Q: The target is an OB-fold protein from Chitinophagaceae.

Target sequence: MKKYMGYGLALMLIVAALWAYRIFSQKVPDVVQARPDITIHAAEMTKDFEANGAASNKHYNGKIIRVTGTATQVNQSGSVILNGGSDGSEIVIGLDQRHQQDVQKITVGKQAVFQALYTGYEAGTVGDGDDLLSSLGTTIHLRLGGLIKEN

Starting minibinder: SIEYIIEKLIEIIEQVEELKEKMEENRVYGGDFEDDPEVIKSFEESSKRRVERFIIIKLIELIIEVIEEEQ

In silico complex, binder last:
């Protein structure tokens, strides 16, 4: 009898700890459920950064982006990669912990709509030399994201 | 020839190091995200994936070149 009271107390403490962690993690607004600031196709967003990366960084900074594009890779660690529209260009979307299950709903090769927060980019290099490194595409980074719908 | 293949492999290794340097130079964080460990991790994972893809592509190109030489 006393032995089972100790097990009950331990279980209650574990549940309380999980509940506290759940509440703490819910302090961050859900970007996926928010009203998007910008709605754009992946290729158009990539072209903005290719045309003027500094101006685009300033334009997208702090913005919630609803982006439509074709998924090229789905990582079970919680990220999705969209085709950027030009060779080597990509949009990397890190999924919010609350939307990690979306990895099971995303089909590689299908167009889908995602919503996420802009966090930065890596400029592509356009080379006129004989070095393949100069053909590196632009990568756009979004986080706290999730799937809106898949077509 | 074996010597040609070795020279090409060394060239690929040097290109990989140059690729890593360029990706770090071309990286632009939005807002105050340069101090966010999750954002930094995301960029580093993307860089690793690009390096792996680059290596695979360069190796495939070398294999094709060798096969075409045997024709």
């Amino acid at each position: 009898m006393k032995k089972y009271m100790g097990y009950g107390l331990a279980l209650m403490l574990i549940v309380a700890a999980l509940w506290a962690y759940r509440i703490f993690s819910q302090k961050v607004p859900d970007v996926v459920q928010a009203r998007p600031d910008i709605t754009i196709h992946a290729a158009e967003m990539t072209k903005d950064f290719e045309a003027n990366g500094a101006a685009s960084n300033k334009h997208y900074n702090g913005k919630i982006i609803r982006v439509t594009g074709t998924a090229t890779q789905v990582n079970q660690s919680g990220s999705v990669i969209l085709n950027g529209g030009s060779d080597g260009s990509e949009i990397v979307i890190g999924l919010d912990q609350r939307h990690q299950q979306d990895v099971q709903k995303i089909t590689v090769g299908k167009q889908a709509v995602f919503q996420a927060l802009y966090t930065g980019y890596e400029a592509g290099t356009v080379g006129d030399g004989d070095d393949l490194l100069s053909s590196l595409g632009t990568t756009i980074h979004l986080r706290l994201g999730g799937l809106i719908k898949e077509n | 020839s074996i010597e040609y293949i070795i020279e090409k492999l060394i060239e690929i290794i040097e290109q990989v190091e140059e690729l890593k340097e360029k990706m770090e130079e071309n990286r632009v964080y939005g807002g105050d995200f340069e101090d966010d460990p999750e954002v930094i991790k995301s960029f580093e994972e993307s860089s690793k994936r690009r390096v792996e893809r680059f290596i695979i592509i360069k190796l495939i190109e070398l294999i094709i070149e060798v096969i075409e030489e045997e024709q």

A: Every structure and outcome here is predicted, and nothing about binding is measured.

Q: What do p.Tyr29Leu and p.Arg50Glu do to the binder?

A: Together they are expected to reduce affinity greatly, so the starting design remains the parent. Binder Arg50 hydrogen-bonds to target Thr139 and the backbone of Gly88 and Gly137, while binder Tyr29 only grazes the surface. Glutamate cannot donate such bonds, which may explain why this candidate has no reliable placement, though neither change is isolated.

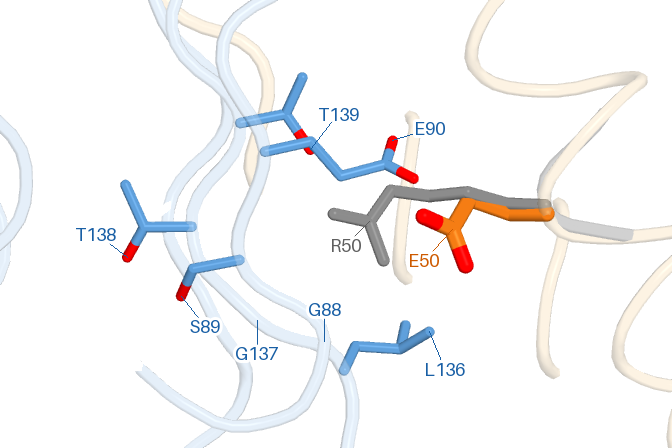
Change p.Arg50Glu, with the old side chain gray, the new one orange, and target residues including Gly88, Gly137 and Thr139 blue. Only one of the repeated predictions is pictured each time, with dashes for its possible hydrogen bonds; only those that persist from model to model count as bonds in the text.

Q: And p.Gln15Leu, p.Phe43Gln and p.Glu61Pro?

A: The predicted effect is strongly negative, and the parent stays. Binder Phe43 rests against target Gly120, Tyr121, Glu122 and His141; the other changed positions lack stable contacts. Losing the ring or putting proline in a helix could each account for the uncertain docking.

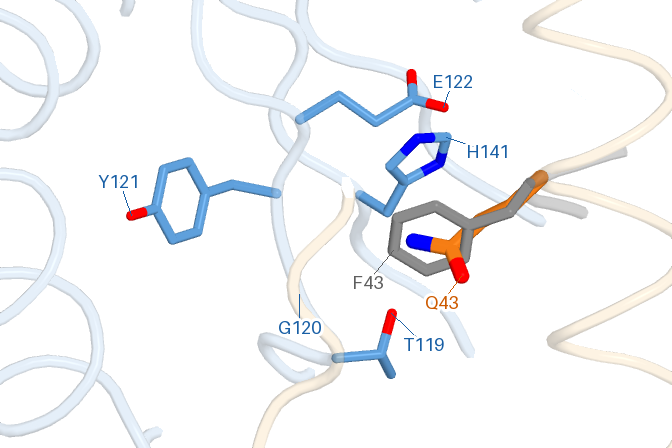
Change p.Phe43Gln beside target Gly120, Tyr121, Glu122 and His141.

Q: What about p.Val28His, p.Phe33Tyr and p.Ser42Asp?

A: This candidate is expected to be a stronger binder and becomes the parent. Binder position 42 trades a hydrogen bond to target His141 for a salt bridge to Arg143, a plausible contributor. Binder His28 keeps the backbone pairing with target Tyr121, and binder Tyr33 still meets target Thr119 but leaves Leu117.

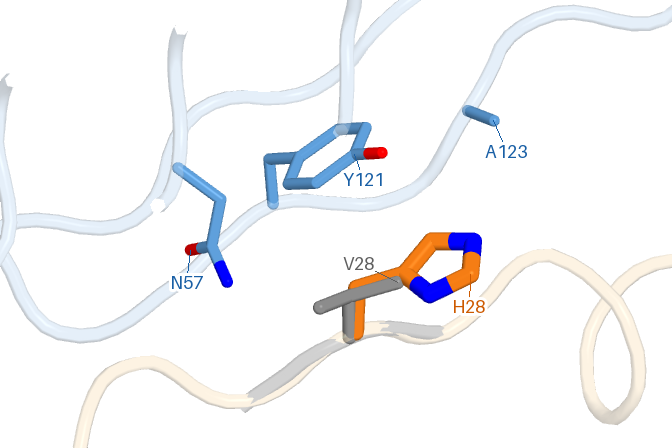
Change p.Val28His near target Asn57, Tyr121 and Ala123.

Q: How does p.Glu38Asp fare?

A: Predicted affinity is essentially unchanged, so the parent stays. The shorter acid still touches target Arg143 but loses its salt bridge, suggesting that this bridge is dispensable.

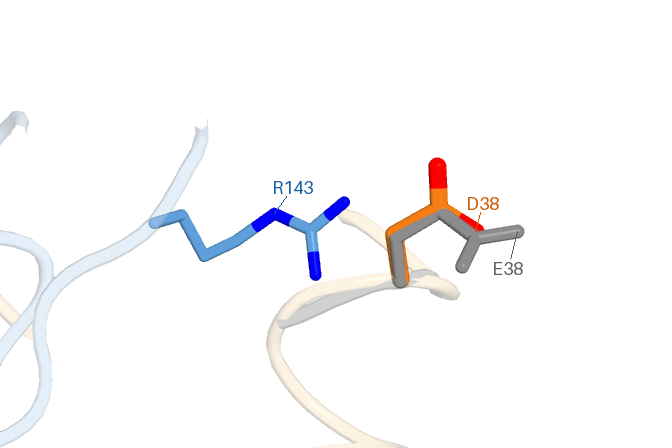
Change p.Glu38Asp beside target Arg143.

Q: And the reversal p.Asp42Ser?

A: It is expected to reduce affinity, so binder Asp42 stays. Serine regains the hydrogen bond to target His141 but gives up the salt bridge to Arg143. Since this change comes alone, it supports the value of a negative charge here.

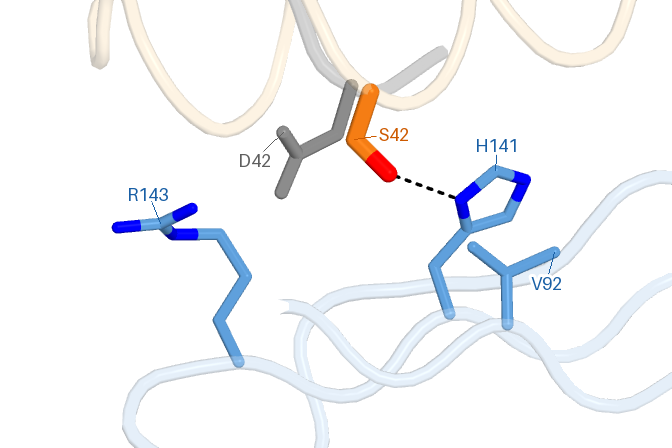
Change p.Asp42Ser near target Val92, His141 and Arg143.

Q: What happens with p.Arg27Glu and p.Phe43Leu?

A: A much weaker binder is expected, and both are dropped. No dependable arrangement emerges. Both original residues lie against target Glu122, which may repel the new glutamate, while leucine may replace a flat ring poorly.

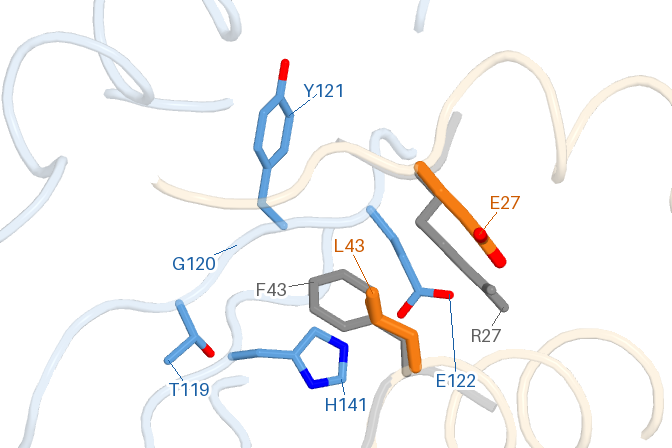
Changes p.Phe43Leu and p.Arg27Glu near target Tyr121, Glu122 and His141.

Q: And p.Tyr33Val, p.Phe43Ala and p.Ser47Asn?

A: They are expected to reduce affinity sharply, leaving the parent in place. The binder's position becomes uncertain. The changes remove rings lying on target Thr119 and the patch around Tyr121, and replace a serine that hydrogen-bonds to target Glu122. Again the loss of binder Phe43 is suspect but not isolated.

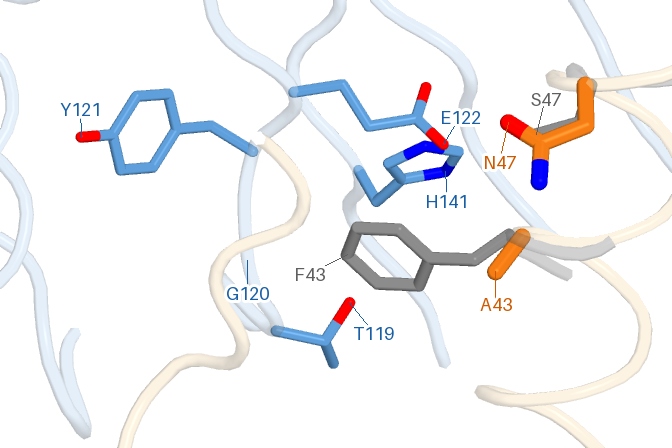
Changes p.Phe43Ala and p.Ser47Asn near target Tyr121, Glu122 and His141.

Q: What does p.Met23Gln do?

A: Its predicted effect is positive, and it is carried forward. Methionine only brushes target Leu136, and glutamine only brushes target Glu122. Contacts elsewhere come and go without clearly explaining the gain.

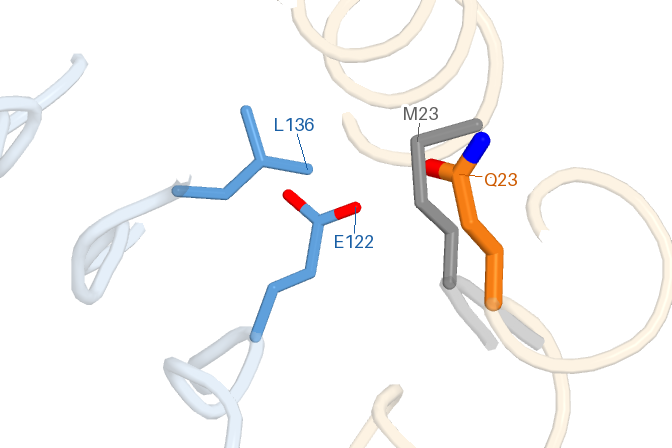
Change p.Met23Gln near target Glu122 and Leu136.

Q: How about p.His28Asn with p.Asp42Glu?

A: The predicted effect is neutral, so neither is kept. Binder Asn28 retains the backbone pairing with target Tyr121, which needs no particular side chain, and the longer acid still forms a salt bridge with target Arg143.

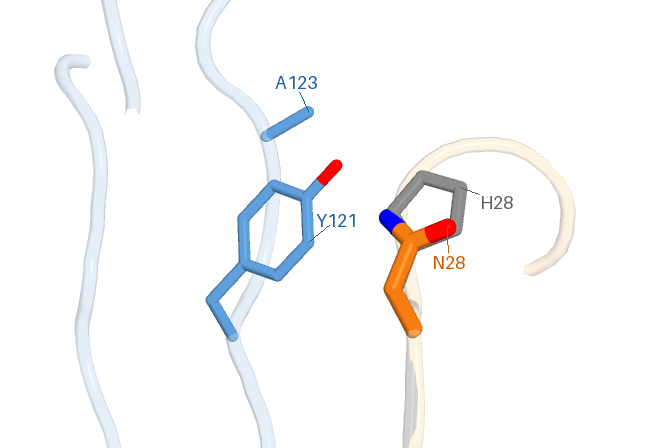
Change p.His28Asn beside target Tyr121 and Ala123.

Q: And p.Arg27Ser, p.Tyr29Pro, p.Gly30Ala and p.Gly31Pro?

A: This set is expected to enhance affinity and gives the new parent. Binder Ala30 keeps its backbone bond to target Thr119 and adds packing against Asn61, Tyr118 and Thr119. The backbone of binder Pro29 bonds to target Asn57. Binder Pro31 now leans on target Asn61 rather than bonding to it, and neighbouring Asp32 takes over the hydrogen bonding. Binder position 27 stays marginal. Replacing flexible glycines may also stiffen the segment, but no single change can claim the gain.

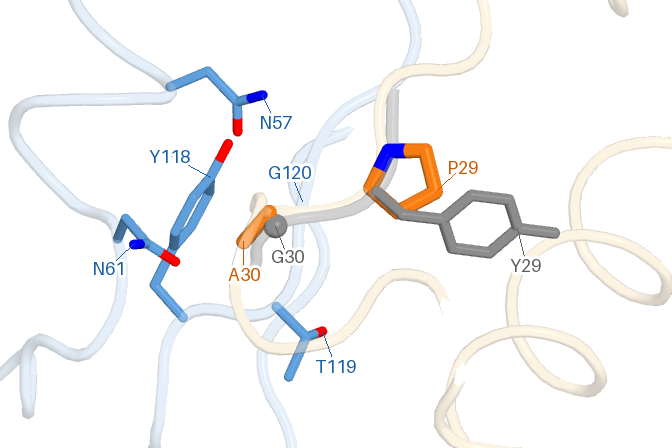
Changes p.Gly30Ala and p.Tyr29Pro near target Asn57, Asn61, Tyr118 and Thr119.

Q: What comes of p.Lys22Leu and p.Ile64Lys?

A: A stronger binder is expected, and both enter the parent. Binder Lys22 has no lasting contact, whereas leucine nestles against target Leu132 and Leu133, probably helping bury that nonpolar patch. Binder position 64 makes no stable contact either way, though its contribution cannot be separated.

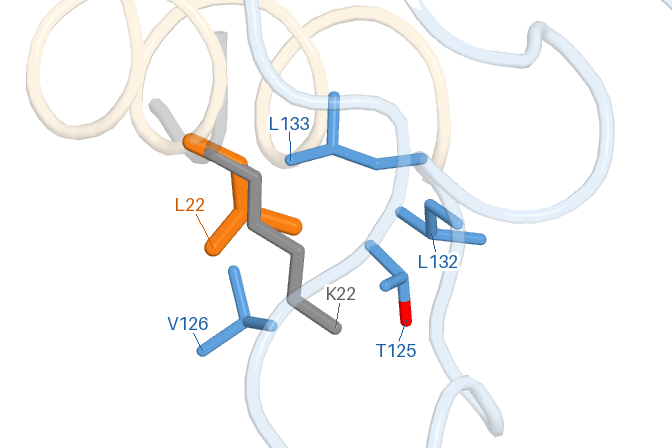
Change p.Lys22Leu near target Val126, Leu132 and Leu133.

Q: And p.Glu21Ile with p.Lys41Ala?

A: Affinity is expected to stay about the same, and the parent stands. Neither position engages the target consistently, before or after.

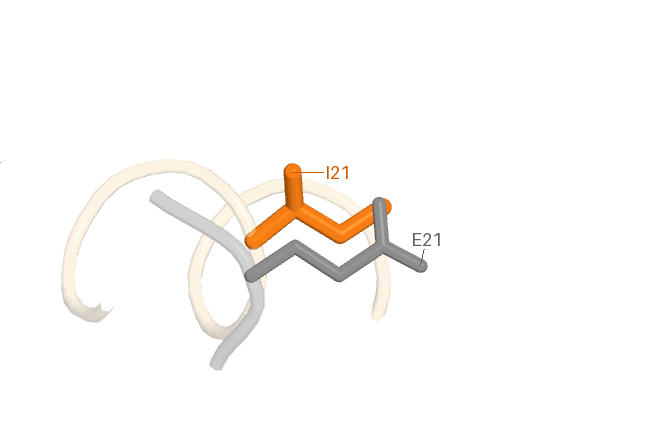
Change p.Glu21Ile, with no target residue close enough to draw.

Q: What about p.Leu22Val, p.Glu38Tyr, p.Arg49Glu and p.Phe54Leu?

A: This candidate is expected to be a weaker binder and is set aside. Binder Val22 loses contact with target Leu132 and Leu133, and binder position 54 shifts from target Leu132 to Leu133 and Leu136. Binder Tyr38 cannot form the salt bridge to target Arg143. Reversing the charge of binder Arg49 removes its packing on target Ile81 and its bridge to Glu90. Any of these could contribute.

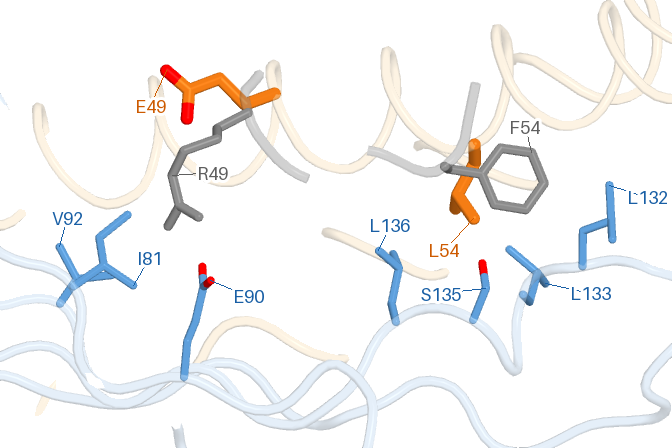
Changes p.Phe54Leu and p.Arg49Glu near target Ile81, Glu90, Leu132, Leu133 and Leu136.

Q: And p.Tyr4Phe, p.Leu19Val and p.Asp35Asn?

A: Little difference is predicted, so the parent remains. Binder Val19 keeps target Leu132 but no longer reaches Leu133 or Leu136, suggesting that a smaller nonpolar residue suffices here. The other changed positions have no persistent contacts.

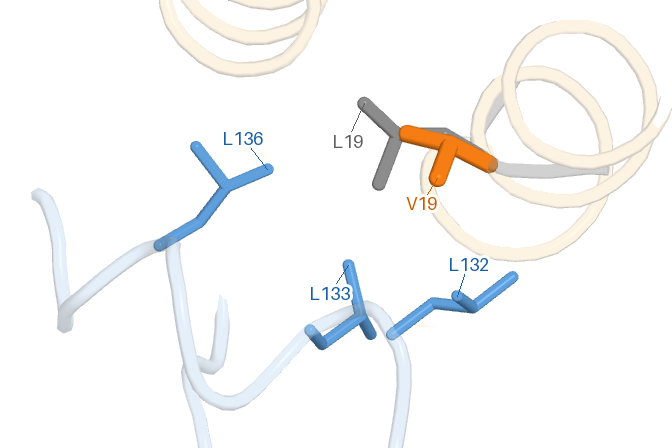
Change p.Leu19Val beside target Leu132, Leu133 and Leu136.

Q: How do p.Glu18Lys, p.Leu19Arg, p.Leu22Phe and p.Ala30Asp fare?

A: The predicted effect is negative, and none is kept. Binder Lys18 and Phe22 still touch the target's leucines. Binder Arg19 gains a hydrogen bond to the backbone of target Leu132, and binder Asp30 to target Asn61. However, binder Pro29 and Pro31 lose their contacts with target Asn57 and Asn61. Those losses, or placing charges on nonpolar surfaces, may outweigh the new bonds.

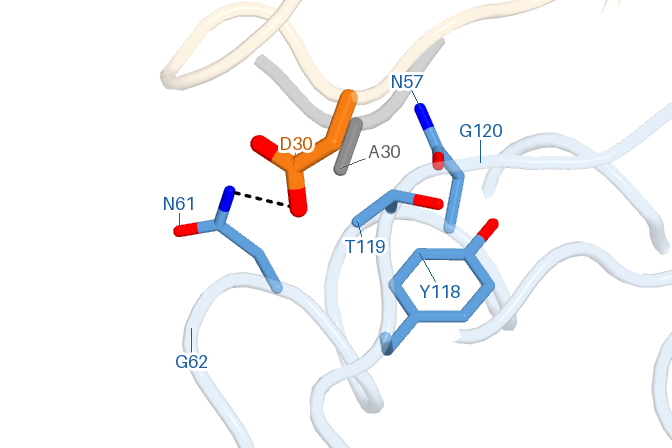
Change p.Ala30Asp near target Asn57, Asn61, Tyr118 and Thr119.

Q: And p.Leu19Asp, p.His28Met and p.Asp42Pro?

A: They are expected to reduce affinity greatly, so the parent stays. Binder Asp19 puts a charge against target Leu132, which loses contact with binder Gln15, Glu18 and Leu22. Proline removes the salt bridge to target Arg143 and may distort the binder's helix. Binder Met28 preserves the pairing with target Tyr121, making it a less likely cause.

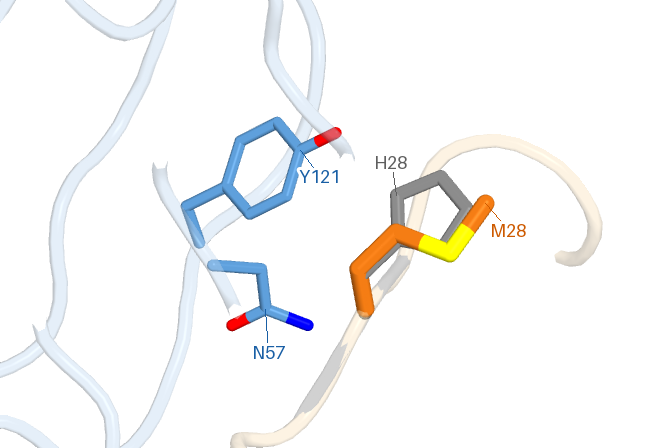
Change p.His28Met near target Asn57 and Tyr121.

Q: Which design is best overall?

A: The current parent, which is expected to be a much stronger binder than the start. It carries p.Lys22Leu, p.Met23Gln, p.Arg27Ser, p.Val28His, p.Tyr29Pro, p.Gly30Ala, p.Gly31Pro, p.Phe33Tyr, p.Ser42Asp and p.Ile64Lys.

Final sequence: SIEYIIEKLIEIIEQVEELKELQEENSHPAPDYEDDPEVIKDFEESSKRRVERFIIIKLIELIKEVIEEEQ

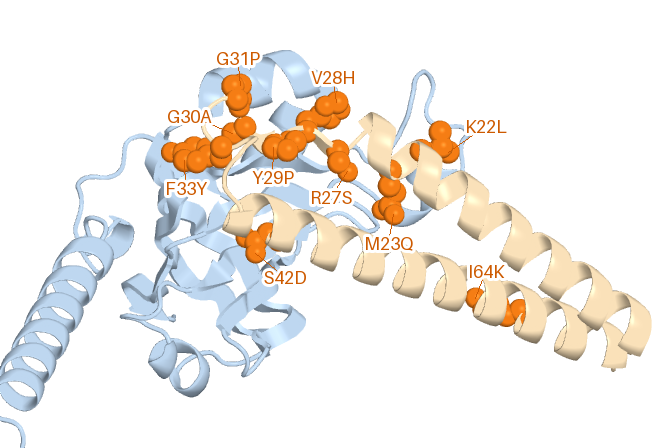
The final complex, with the target pale blue, the binder pale orange and side chains that differ from the start as orange spheres.

Q: What does this target want from a binder?

A: The predictions favor backbone pairing of binder positions 26, 28 and 30 with target Ala123, Tyr121 and Thr119. Position 28 accepts varied side chains, while proline, alanine and proline at 29 to 31 suit the surface around target Asn57 and Asn61. They also favor nonpolar residues at binder positions 19, 22 and 54 over target Leu132, Leu133 and Leu136, and an aromatic ring at binder position 43.

For charge, they favor an acid at binder position 42 facing target Arg143, and arginines at binder positions 49, 50 and 53 near target Glu90 and Glu122.

They disfavor acids at binder positions 49 and 50, charge at 19, loss of Phe43 and proline in the second helix, although each of these warnings rests on candidates with several changes.